Researcher: The target is a DUF5640 domain-containing protein from Maribellus, possibly just one domain of it: MKKIFISLFFVVITFCGFSQNTSKQILGKWSYSVDAGGTILTGVFHFYEKDGQLAGEILSDDGYKIPFTKLEQKEANQFYFEAKTDYDLYKITLNFEREKFSGSSYEGDAPITGKRKE

The starting design is a 72-residue minibinder: QRPPPSPLAEQQDLAFAIGSLTRRLERAGGGNVEYYREVLRRSSDVPVLREAYERLRRDLAAAEAEARRRQQ

A model of the two together, with the target as the first chain:
């Protein structure tokens, strides 16, 4: 009985806390590299909380910002986001592990890697 | 209303878009893939990248239409 209660309680708390704790682990700034098939592009992904919700943006070195138009947690360590520029709608999936991530753009299959910046 | 991108941001947005669309072009069996990769290697000039981007969009649309037709 005690074991069953702890398991059910743990499953409920883990589900809710899992989503909340995992999204908090990606908060902050992350430098990225993407292979654009002729050159390597770099920049910063910034994940933050807005009104209790996970949000994000691409940061240029000169302070220009491209907000994510969609940001979803797909798995414990996997996040999907979209960023609209004047030239494309980027669909990006990142898999986070500790202080690094890897992934790609959905439509272009461009490999993306990165690491926590601060 | 969002301000227009800086020249640096626009250059990077174009390069990213060209890279992504070039991989799609290659998947669709389209020609000119090496031309677009060479453009990325040789230029960070926004007018050059913008013209390449517009041409790439046309090449991609044609290649994807051809690919769909071949599957019929």
């Amino acid at each position: 009985m005690k074991k069953i209660f702890i398991s059910l309680f743990f499953v409920v708390i883990t589900f809710c806390g899992f989503s909340q704790n995992t999204s908090k682990q990606i908060l902050g700034k992350w430098s990225y590299s993407v292979d654009a098939g002729g050159t390597i592009l770099t920049g910063v992904f910034h994940f933050y909380e807005k009104d209790g919700q996970l949000a994000g943006e691409i940061l240029s070195d000169d302070g220009y910002k491209i907000p994510f138009t969609k940001l979803e947690q797909k798995e414990a360590n996997q996040f999907y986001f979209e960023a609209k520029t004047d030239y494309d709608l980027y669909k990006i999936t990142l898999n986070f592990e500790r202080e690094k991530f890897s992934g790609s753009s959905y439509e272009g299959d461009a490999p993306i890697t990165g690491k926590r910046k601060e | 209303q969002r301000p227009p991108p800086s020249p640096l941001a626009e250059q990077q947005d174009l390069a990213f878009a060209i890279g992504s669309l070039t991989r799609r072009l290659e998947r669709a069996g389209g020609g000119n893939v090496e031309y677009y990769r060479e453009v990325l290697r040789r230029s960070s000039d926004v007018p050059v990248l913008r013209e390449a981007y517009e041409r790439l969009r046309r090449d991609l649309a044609a290649a994807e239409a051809e690919a769909r037709r071949r599957q019929q």

Where does it sit?

Modeller: Its opening loop and first helix lie across the target's strands and loops, meeting tyrosines such as Tyr64, Tyr87 and Tyr90 and aspartates such as Asp35, Asp62 and Asp109. The other two helices add peripheral contacts. Every structure and outcome here is a prediction, with no binding measurements behind it.

Researcher: What does Pro4 to Ile do? This proline in the binder's opening loop only grazes the target's Tyr64.

Modeller: It is predicted to be harmless, with no gain either. Isoleucine is just as marginal to the interface, and the starting design stays.

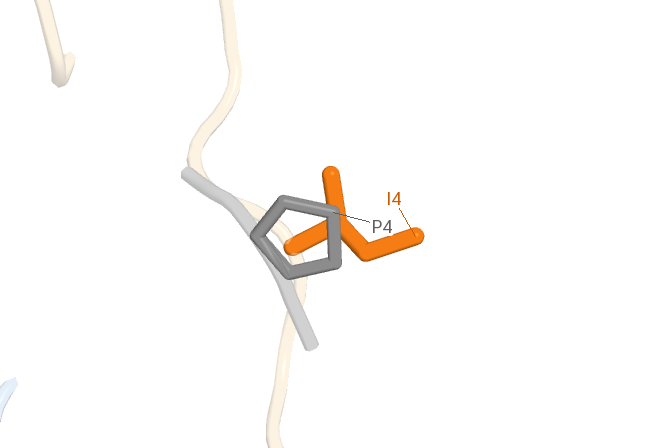
Pro4 to Ile, with the old side chain gray and the new one orange; target residues, blue in these close-ups, are too distant to appear. Throughout, dashed lines are the polar contacts of just the one model drawn; the text counts only contacts that most of the models share.

Researcher: And Arg2 to Ala, in the same loop? The arginine forms a salt bridge with the target's Asp86.

Modeller: The calculation is indifferent, so we keep arginine. Alanine makes no lasting contact, which suggests that this bridge near the chain's end is worth little.

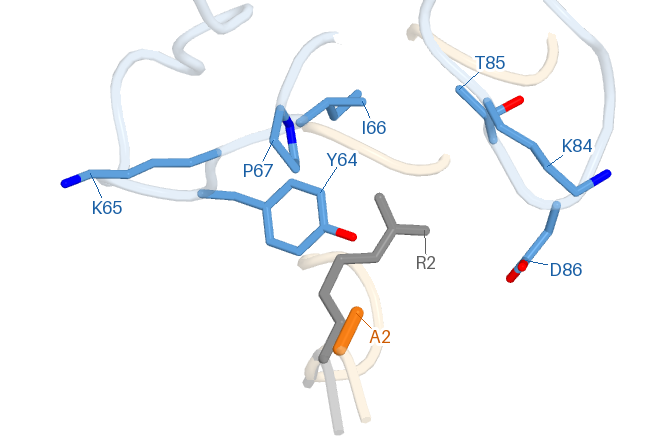
Arg2 to Ala, with target residues including Tyr64, Lys65 and Asp86.

Researcher: What about Pro5 to Ala, where the loop rests against the target's Tyr64?

Modeller: That is predicted to be harmless, and is not adopted. Alanine still reaches Tyr64, so the proline ring seems dispensable.

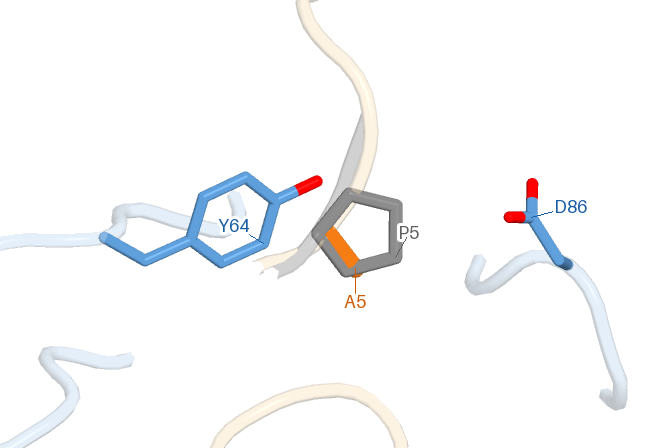
Pro5 to Ala beside the target's Tyr64 and Asp86.

Researcher: Suppose Arg2 to Gln comes with Leu21 to Phe. Arg2 pairs with the target's Asp86, while Leu21, in the first helix, skims its Asp88.

Modeller: The calculation favors this mutant, which becomes the best design so far. Gln2 lies against the target's Tyr64 and hydrogen-bonds to the Lys65 backbone, while Phe21 makes fuller contact with Asp88. Either could account for the gain.

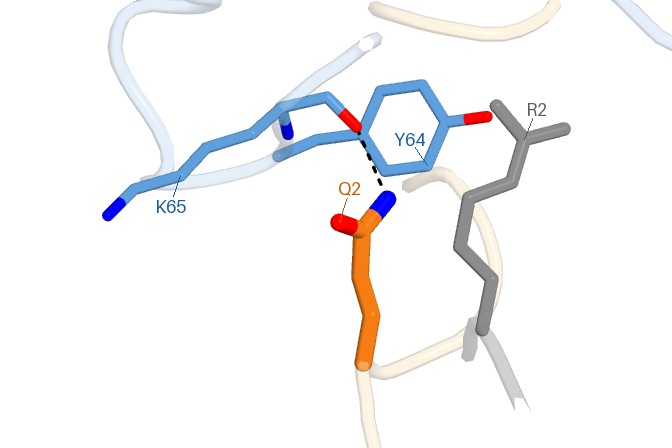
Arg2 to Gln near the target's Tyr64 and Lys65, with the old binder overlaid on the new pose.

Researcher: How about Asp13 to Trp with Arg27 to Glu, both in the first helix? Asp13 touches the target's Thr85 and Tyr87, and its backbone hydrogen-bonds to Tyr90. Arg27 hydrogen-bonds to the target's Glu107 backbone.

Modeller: The pair is predicted to be very harmful and is dropped. Trp13 meets the target's Ile66 and Thr85 but loses both tyrosines, and Glu27 brings negative charge near Asp109. The binder's Arg23 also lets go of the target's Asp35. Bulk and charge repulsion may both contribute.

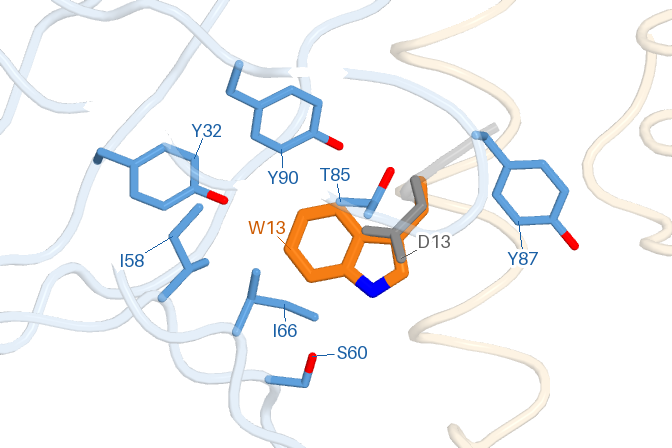
Asp13 to Trp among target residues including Ile66, Thr85, Tyr87 and Tyr90.

Researcher: And Asp13 to Val with Ser6 to His? Ser6, in the opening loop, hydrogen-bonds to the target's Asp62.

Modeller: This is disfavored by the calculation, so neither is kept. His6 leans on the target's Asp62 and Tyr64 without that bond, and Val13 retains Thr85 and Tyr87 but loses Tyr90. The binder's Gln2 and Pro5 leave Tyr64, so a displaced loop may be part of the cost.

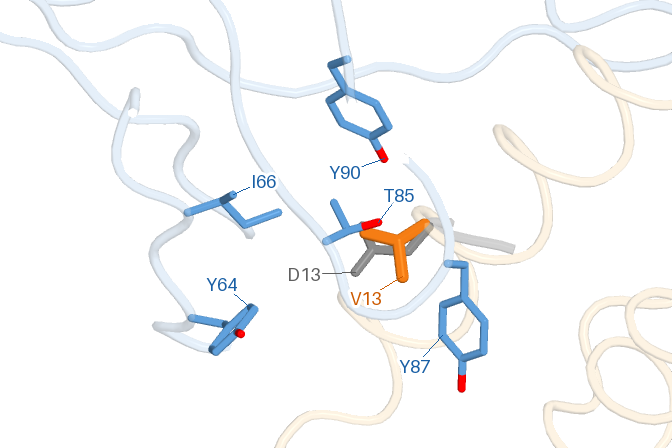
Asp13 to Val, with the target's Tyr64, Ile66, Thr85, Tyr87 and Tyr90.

Researcher: Glu10, in the first helix, lies against the target's Tyr87 and hydrogen-bonds to it. What does Glu10 to Gln do?

Modeller: It is predicted to be harmless, but brings no gain and is left out. Glutamine only brushes Tyr87, so that bond appears optional.

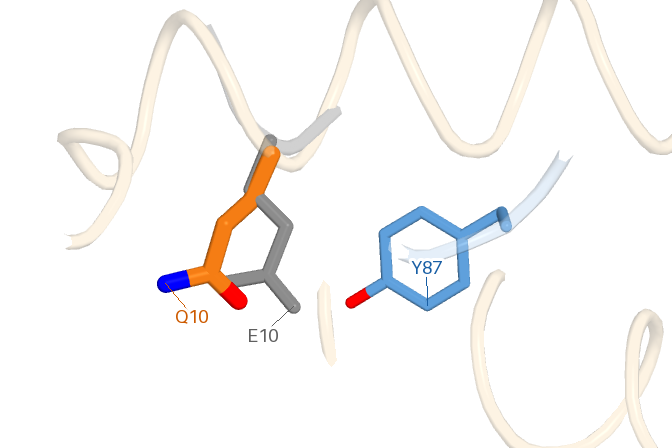
Glu10 to Gln beside the target's Tyr87.

Researcher: What of Leu14 to Asp with Phe21 to Trp? These first-helix residues contact the target's Tyr87 and Asp88, respectively.

Modeller: The calculation strongly disfavors the mutant, and we discard it. The binder can no longer be placed reliably, so there are no new contacts to read. Losing leucine's nonpolar surface or accommodating the larger ring could be responsible.

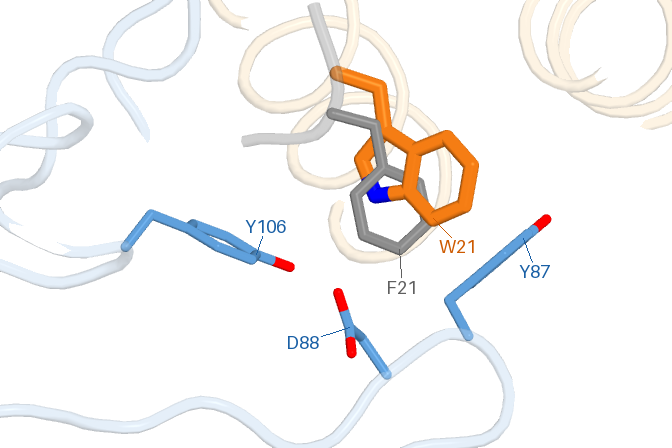
Phe21 to Trp, with the target's Tyr87, Asp88 and Tyr106.

Researcher: Take Gln2 to Pro with Arg27 to Lys. Gln2 contacts the target's Tyr64 and Lys65, and Arg27 its Glu107 backbone.

Modeller: Together they are predicted to be harmless, leaving the best design so far unchanged. Pro2 has no persistent partner, while Lys27 forms a salt bridge with the target's Asp109. Either positive side chain plausibly suits this acidic loop.

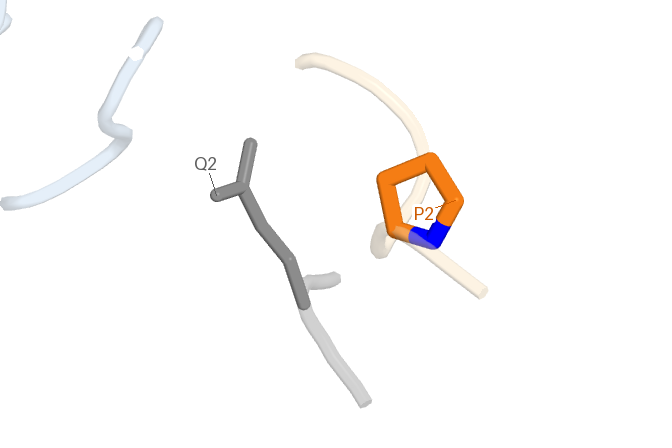
Gln2 to Pro, with the old binder overlaid on the new pose and no target residue near enough to draw.

Researcher: What about Arg23 to Gln, in the first helix? Arginine bonds to the target's Asp35 through both a salt bridge and the backbone, and touches Ala36 and Gly108 through Ala110.

Modeller: The calculation has no preference, so arginine stays. Gln23 hydrogen-bonds to the target's Asp109 backbone instead. Contacts gained elsewhere, including the binder's Leu8 against the target's Asp62, may offset the loss.

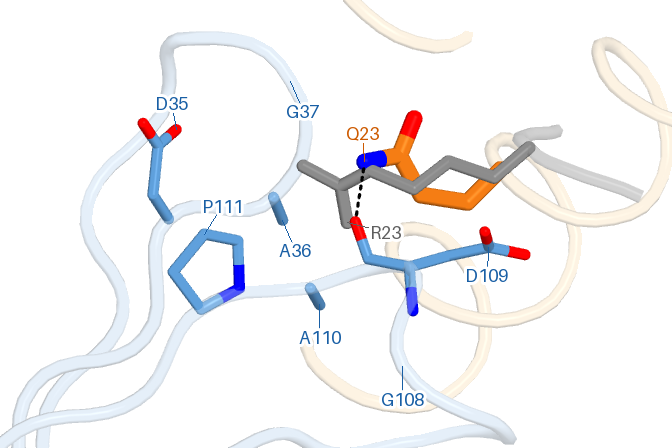
Arg23 to Gln, with target residues including Asp35, Ala36, Asp109 and Ala110.

Researcher: And Gln2 to Pro alone, replacing the residue that contacts the target's Tyr64 and Lys65?

Modeller: Predicted to be harmless, and not adopted. Those contacts vanish at no apparent cost, hinting that Phe21 drove the earlier gain, though that mutation is not tested alone.

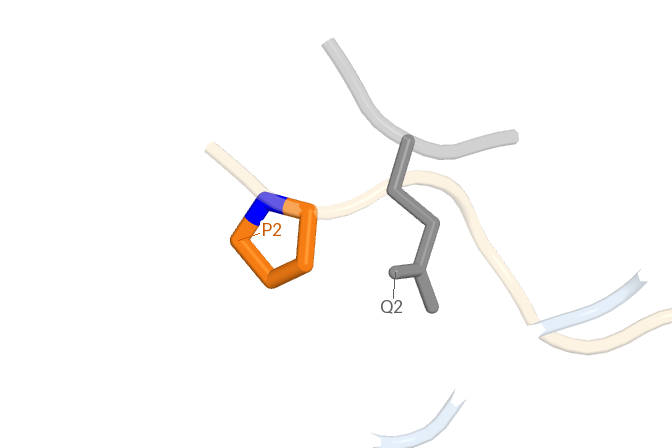
Gln2 to Pro alone, with the old binder overlaid on the new pose and no target residue within drawing range.

Researcher: How does Pro5 to Ala fare with Leu14 to Glu? The old residues rest on the target's Tyr64 and Tyr87, respectively.

Modeller: It is strongly disfavored and set aside. Ala5 keeps its contact, and Glu14 even adds a hydrogen bond to Tyr87, but the binder's Ala17 loses that ring. Since Pro5 to Ala was tolerated earlier, Glu14 is the likelier cause, perhaps because a charge suits the ring less than leucine does.

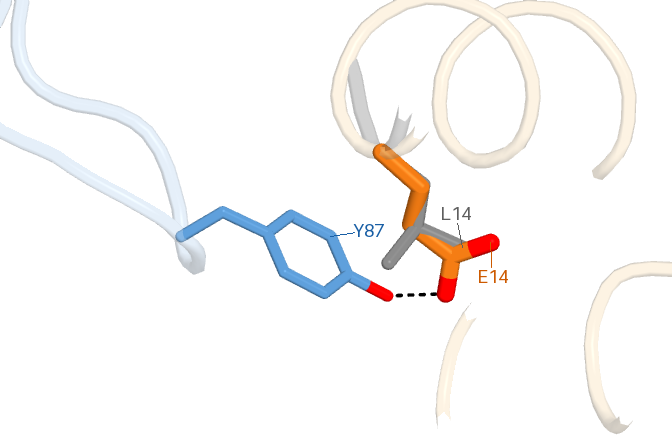
Leu14 to Glu beside the target's Tyr87.

Researcher: Consider Asp13 to Asn with Arg50 to Lys. Asp13 meets the target's Thr85, Tyr87 and Tyr90, while Arg50, in the third helix, just reaches Tyr87.

Modeller: This mutant is predicted to be helpful and becomes the best design so far. Asn13 keeps Thr85 and Tyr87, Lys50 remains marginal, and the binder's Ser20 gains a hydrogen bond to the target's Asp88, although Arg23 loses its salt bridge. Removing a negative charge near an acidic surface while staying small and polar may help, but the two mutations are not separated.

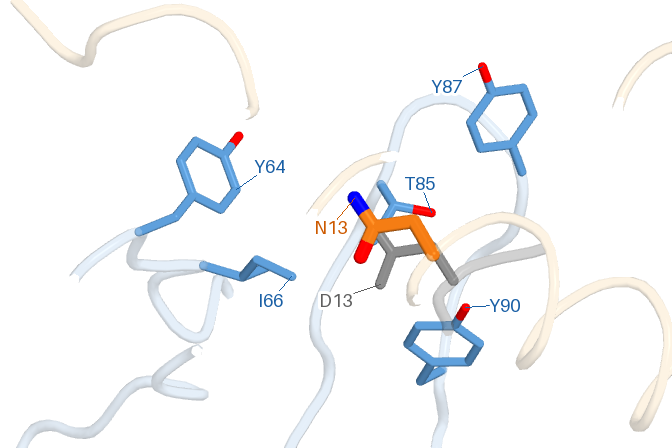
Asp13 to Asn, with the target's Tyr64, Ile66, Thr85, Tyr87 and Tyr90.

Researcher: What does Ser20 to Pro do? This first-helix serine touches the target's Tyr106 as well as bonding to Asp88.

Modeller: The calculation strongly disfavors it, so serine stays. Proline keeps Tyr106 but loses the hydrogen bond, and the binder's Ala17 comes off the target's Tyr87. Lacking a backbone NH, proline probably also distorts the helix.

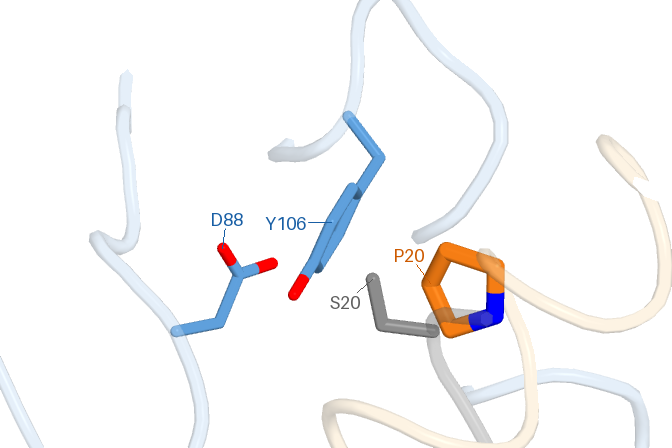
Ser20 to Pro, with the target's Asp88 and Tyr106.

Researcher: And Phe16 to Gln, in the same helix? The ring sits among the target's Val34, Leu41, Tyr90 and Tyr106.

Modeller: It is predicted to be helpful, giving a new best design so far. Gln16 retains only Leu41, while the binder's Gln12 gains a hydrogen bond to the target's Ser60. A slimmer side chain might let the helix settle differently, but the contacts do not fully explain the gain.

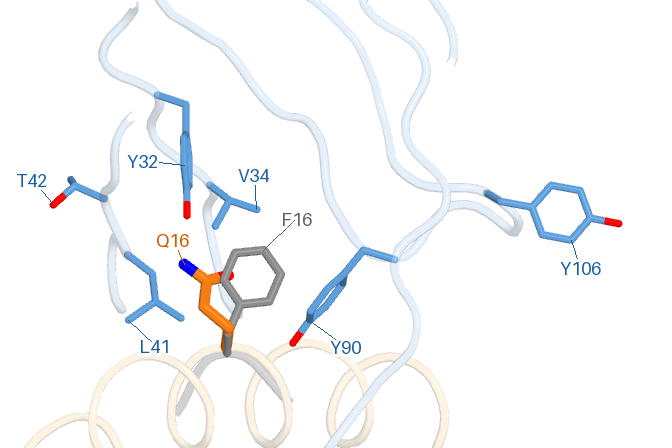
Phe16 to Gln among target residues including Val34, Leu41, Tyr90 and Tyr106.

Researcher: What about Pro5 to Ala with Gln12 to Leu? Pro5 touches the target's Tyr64, and Gln12, in the first helix, hydrogen-bonds to its Ser60 and Asp61.

Modeller: The pair is predicted to be very harmful and is not kept. Ala5 still meets Tyr64, whereas Leu12 loses the bonds and hardly reaches the target's Leu41. Given the earlier tolerance of Ala5, losing glutamine's amide is the probable cause.

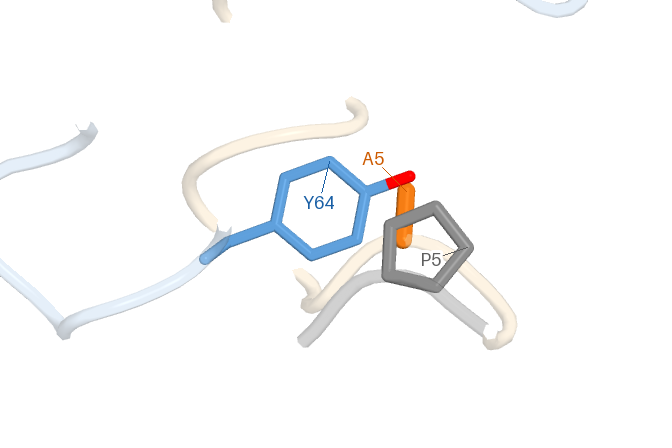
Pro5 to Ala beside the target's Tyr64.

Researcher: How about Leu14 to Gln with Ser20 to Ala? Leu14 lies against the target's Tyr87, and Ser20 bonds to its Asp88.

Modeller: The calculation disfavors them, and both are dropped. Gln14 still touches Tyr87, while Ala20 trades the hydrogen bond for contact with the target's Tyr106 and Asp109. The binder's Gln12 also loses the target's Ser60. Either added polarity at 14 or the missing hydroxyl at 20 could matter.

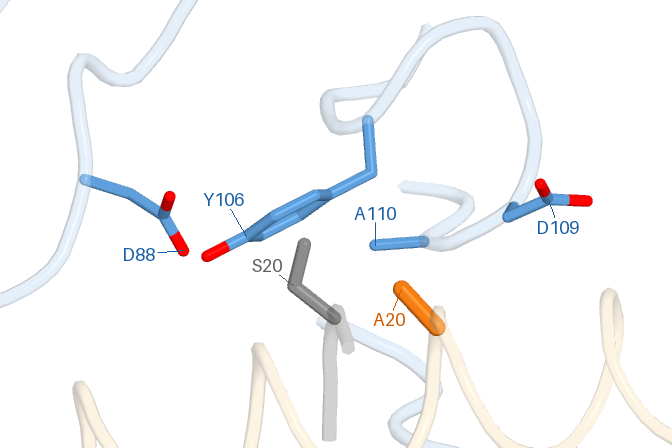
Ser20 to Ala, with the target's Asp88, Tyr106, Asp109 and Ala110.

Researcher: And Ala9 to Leu with Leu14 to Tyr? In the first helix, Ala9 sits against the target's Tyr64 and Leu14 against its Tyr87.

Modeller: This mutant is predicted to be very harmful and is discarded. No dependable binding arrangement emerges. Both side chains grow, so crowding is plausible, but neither can be singled out.

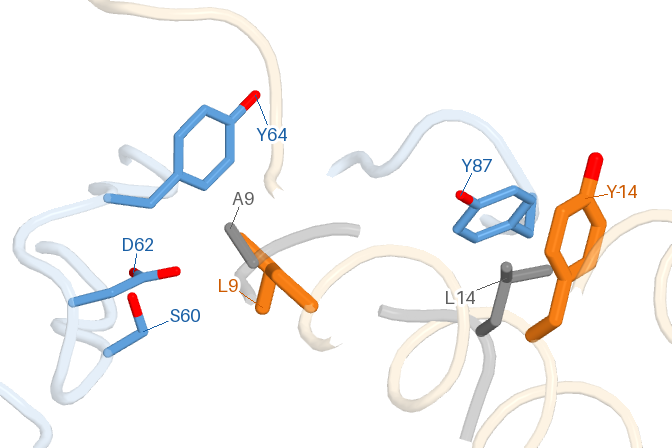
Ala9 to Leu and Leu14 to Tyr, with the target's Ser60, Asp62, Tyr64 and Tyr87.

Researcher: Which design is best overall?

Modeller: The one carrying Arg2 to Gln, Asp13 to Asn, Phe16 to Gln, Leu21 to Phe and Arg50 to Lys. The calculation strongly favors it over the start and is confident in its interface: QQPPPSPLAEQQNLAQAIGSFTRRLERAGGGNVEYYREVLRRSSDVPVLKEAYERLRRDLAAAEAEARRRQQ

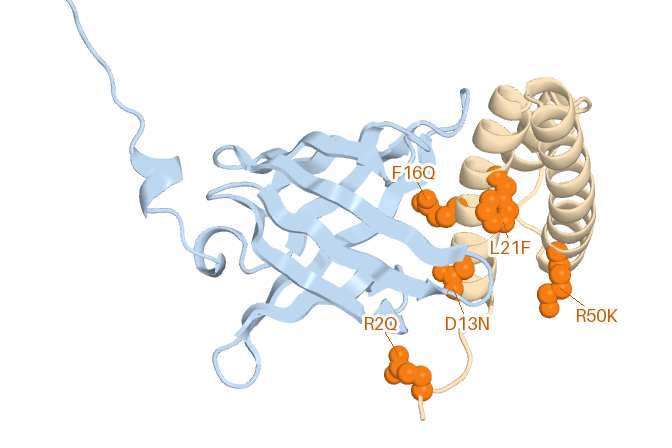
The final complex, with the target pale blue, the binder pale orange and side chains that differ from the start as orange spheres.

Researcher: So what does this target want from a binder?

Modeller: The predictions favor an intact first helix with well-placed polar groups: Gln12 bonding to the target's Ser60 and Asp61, and Ser20 to its Asp88. They also favor glutamine over phenylalanine at binder position 16, and probably Asn13 and Phe21, although each of those arrives with another mutation.

The target's Tyr87 gathers the binder's Asn13, Leu14, Ala17 and Tyr53. Leucine looks the safest choice at 14, since every mutant replacing it is disfavored, though all carry a second change. A small residue at 9 and a positive one at 27 are likewise prudent, while binder positions 2, 4, 5, 10 and 23 tolerate the single substitutions tried.

The calculation argues against proline at 20 and, less directly, against acidic residues at 14 or 27, leucine at 12, and added bulk at 9, 13, 14 or 21.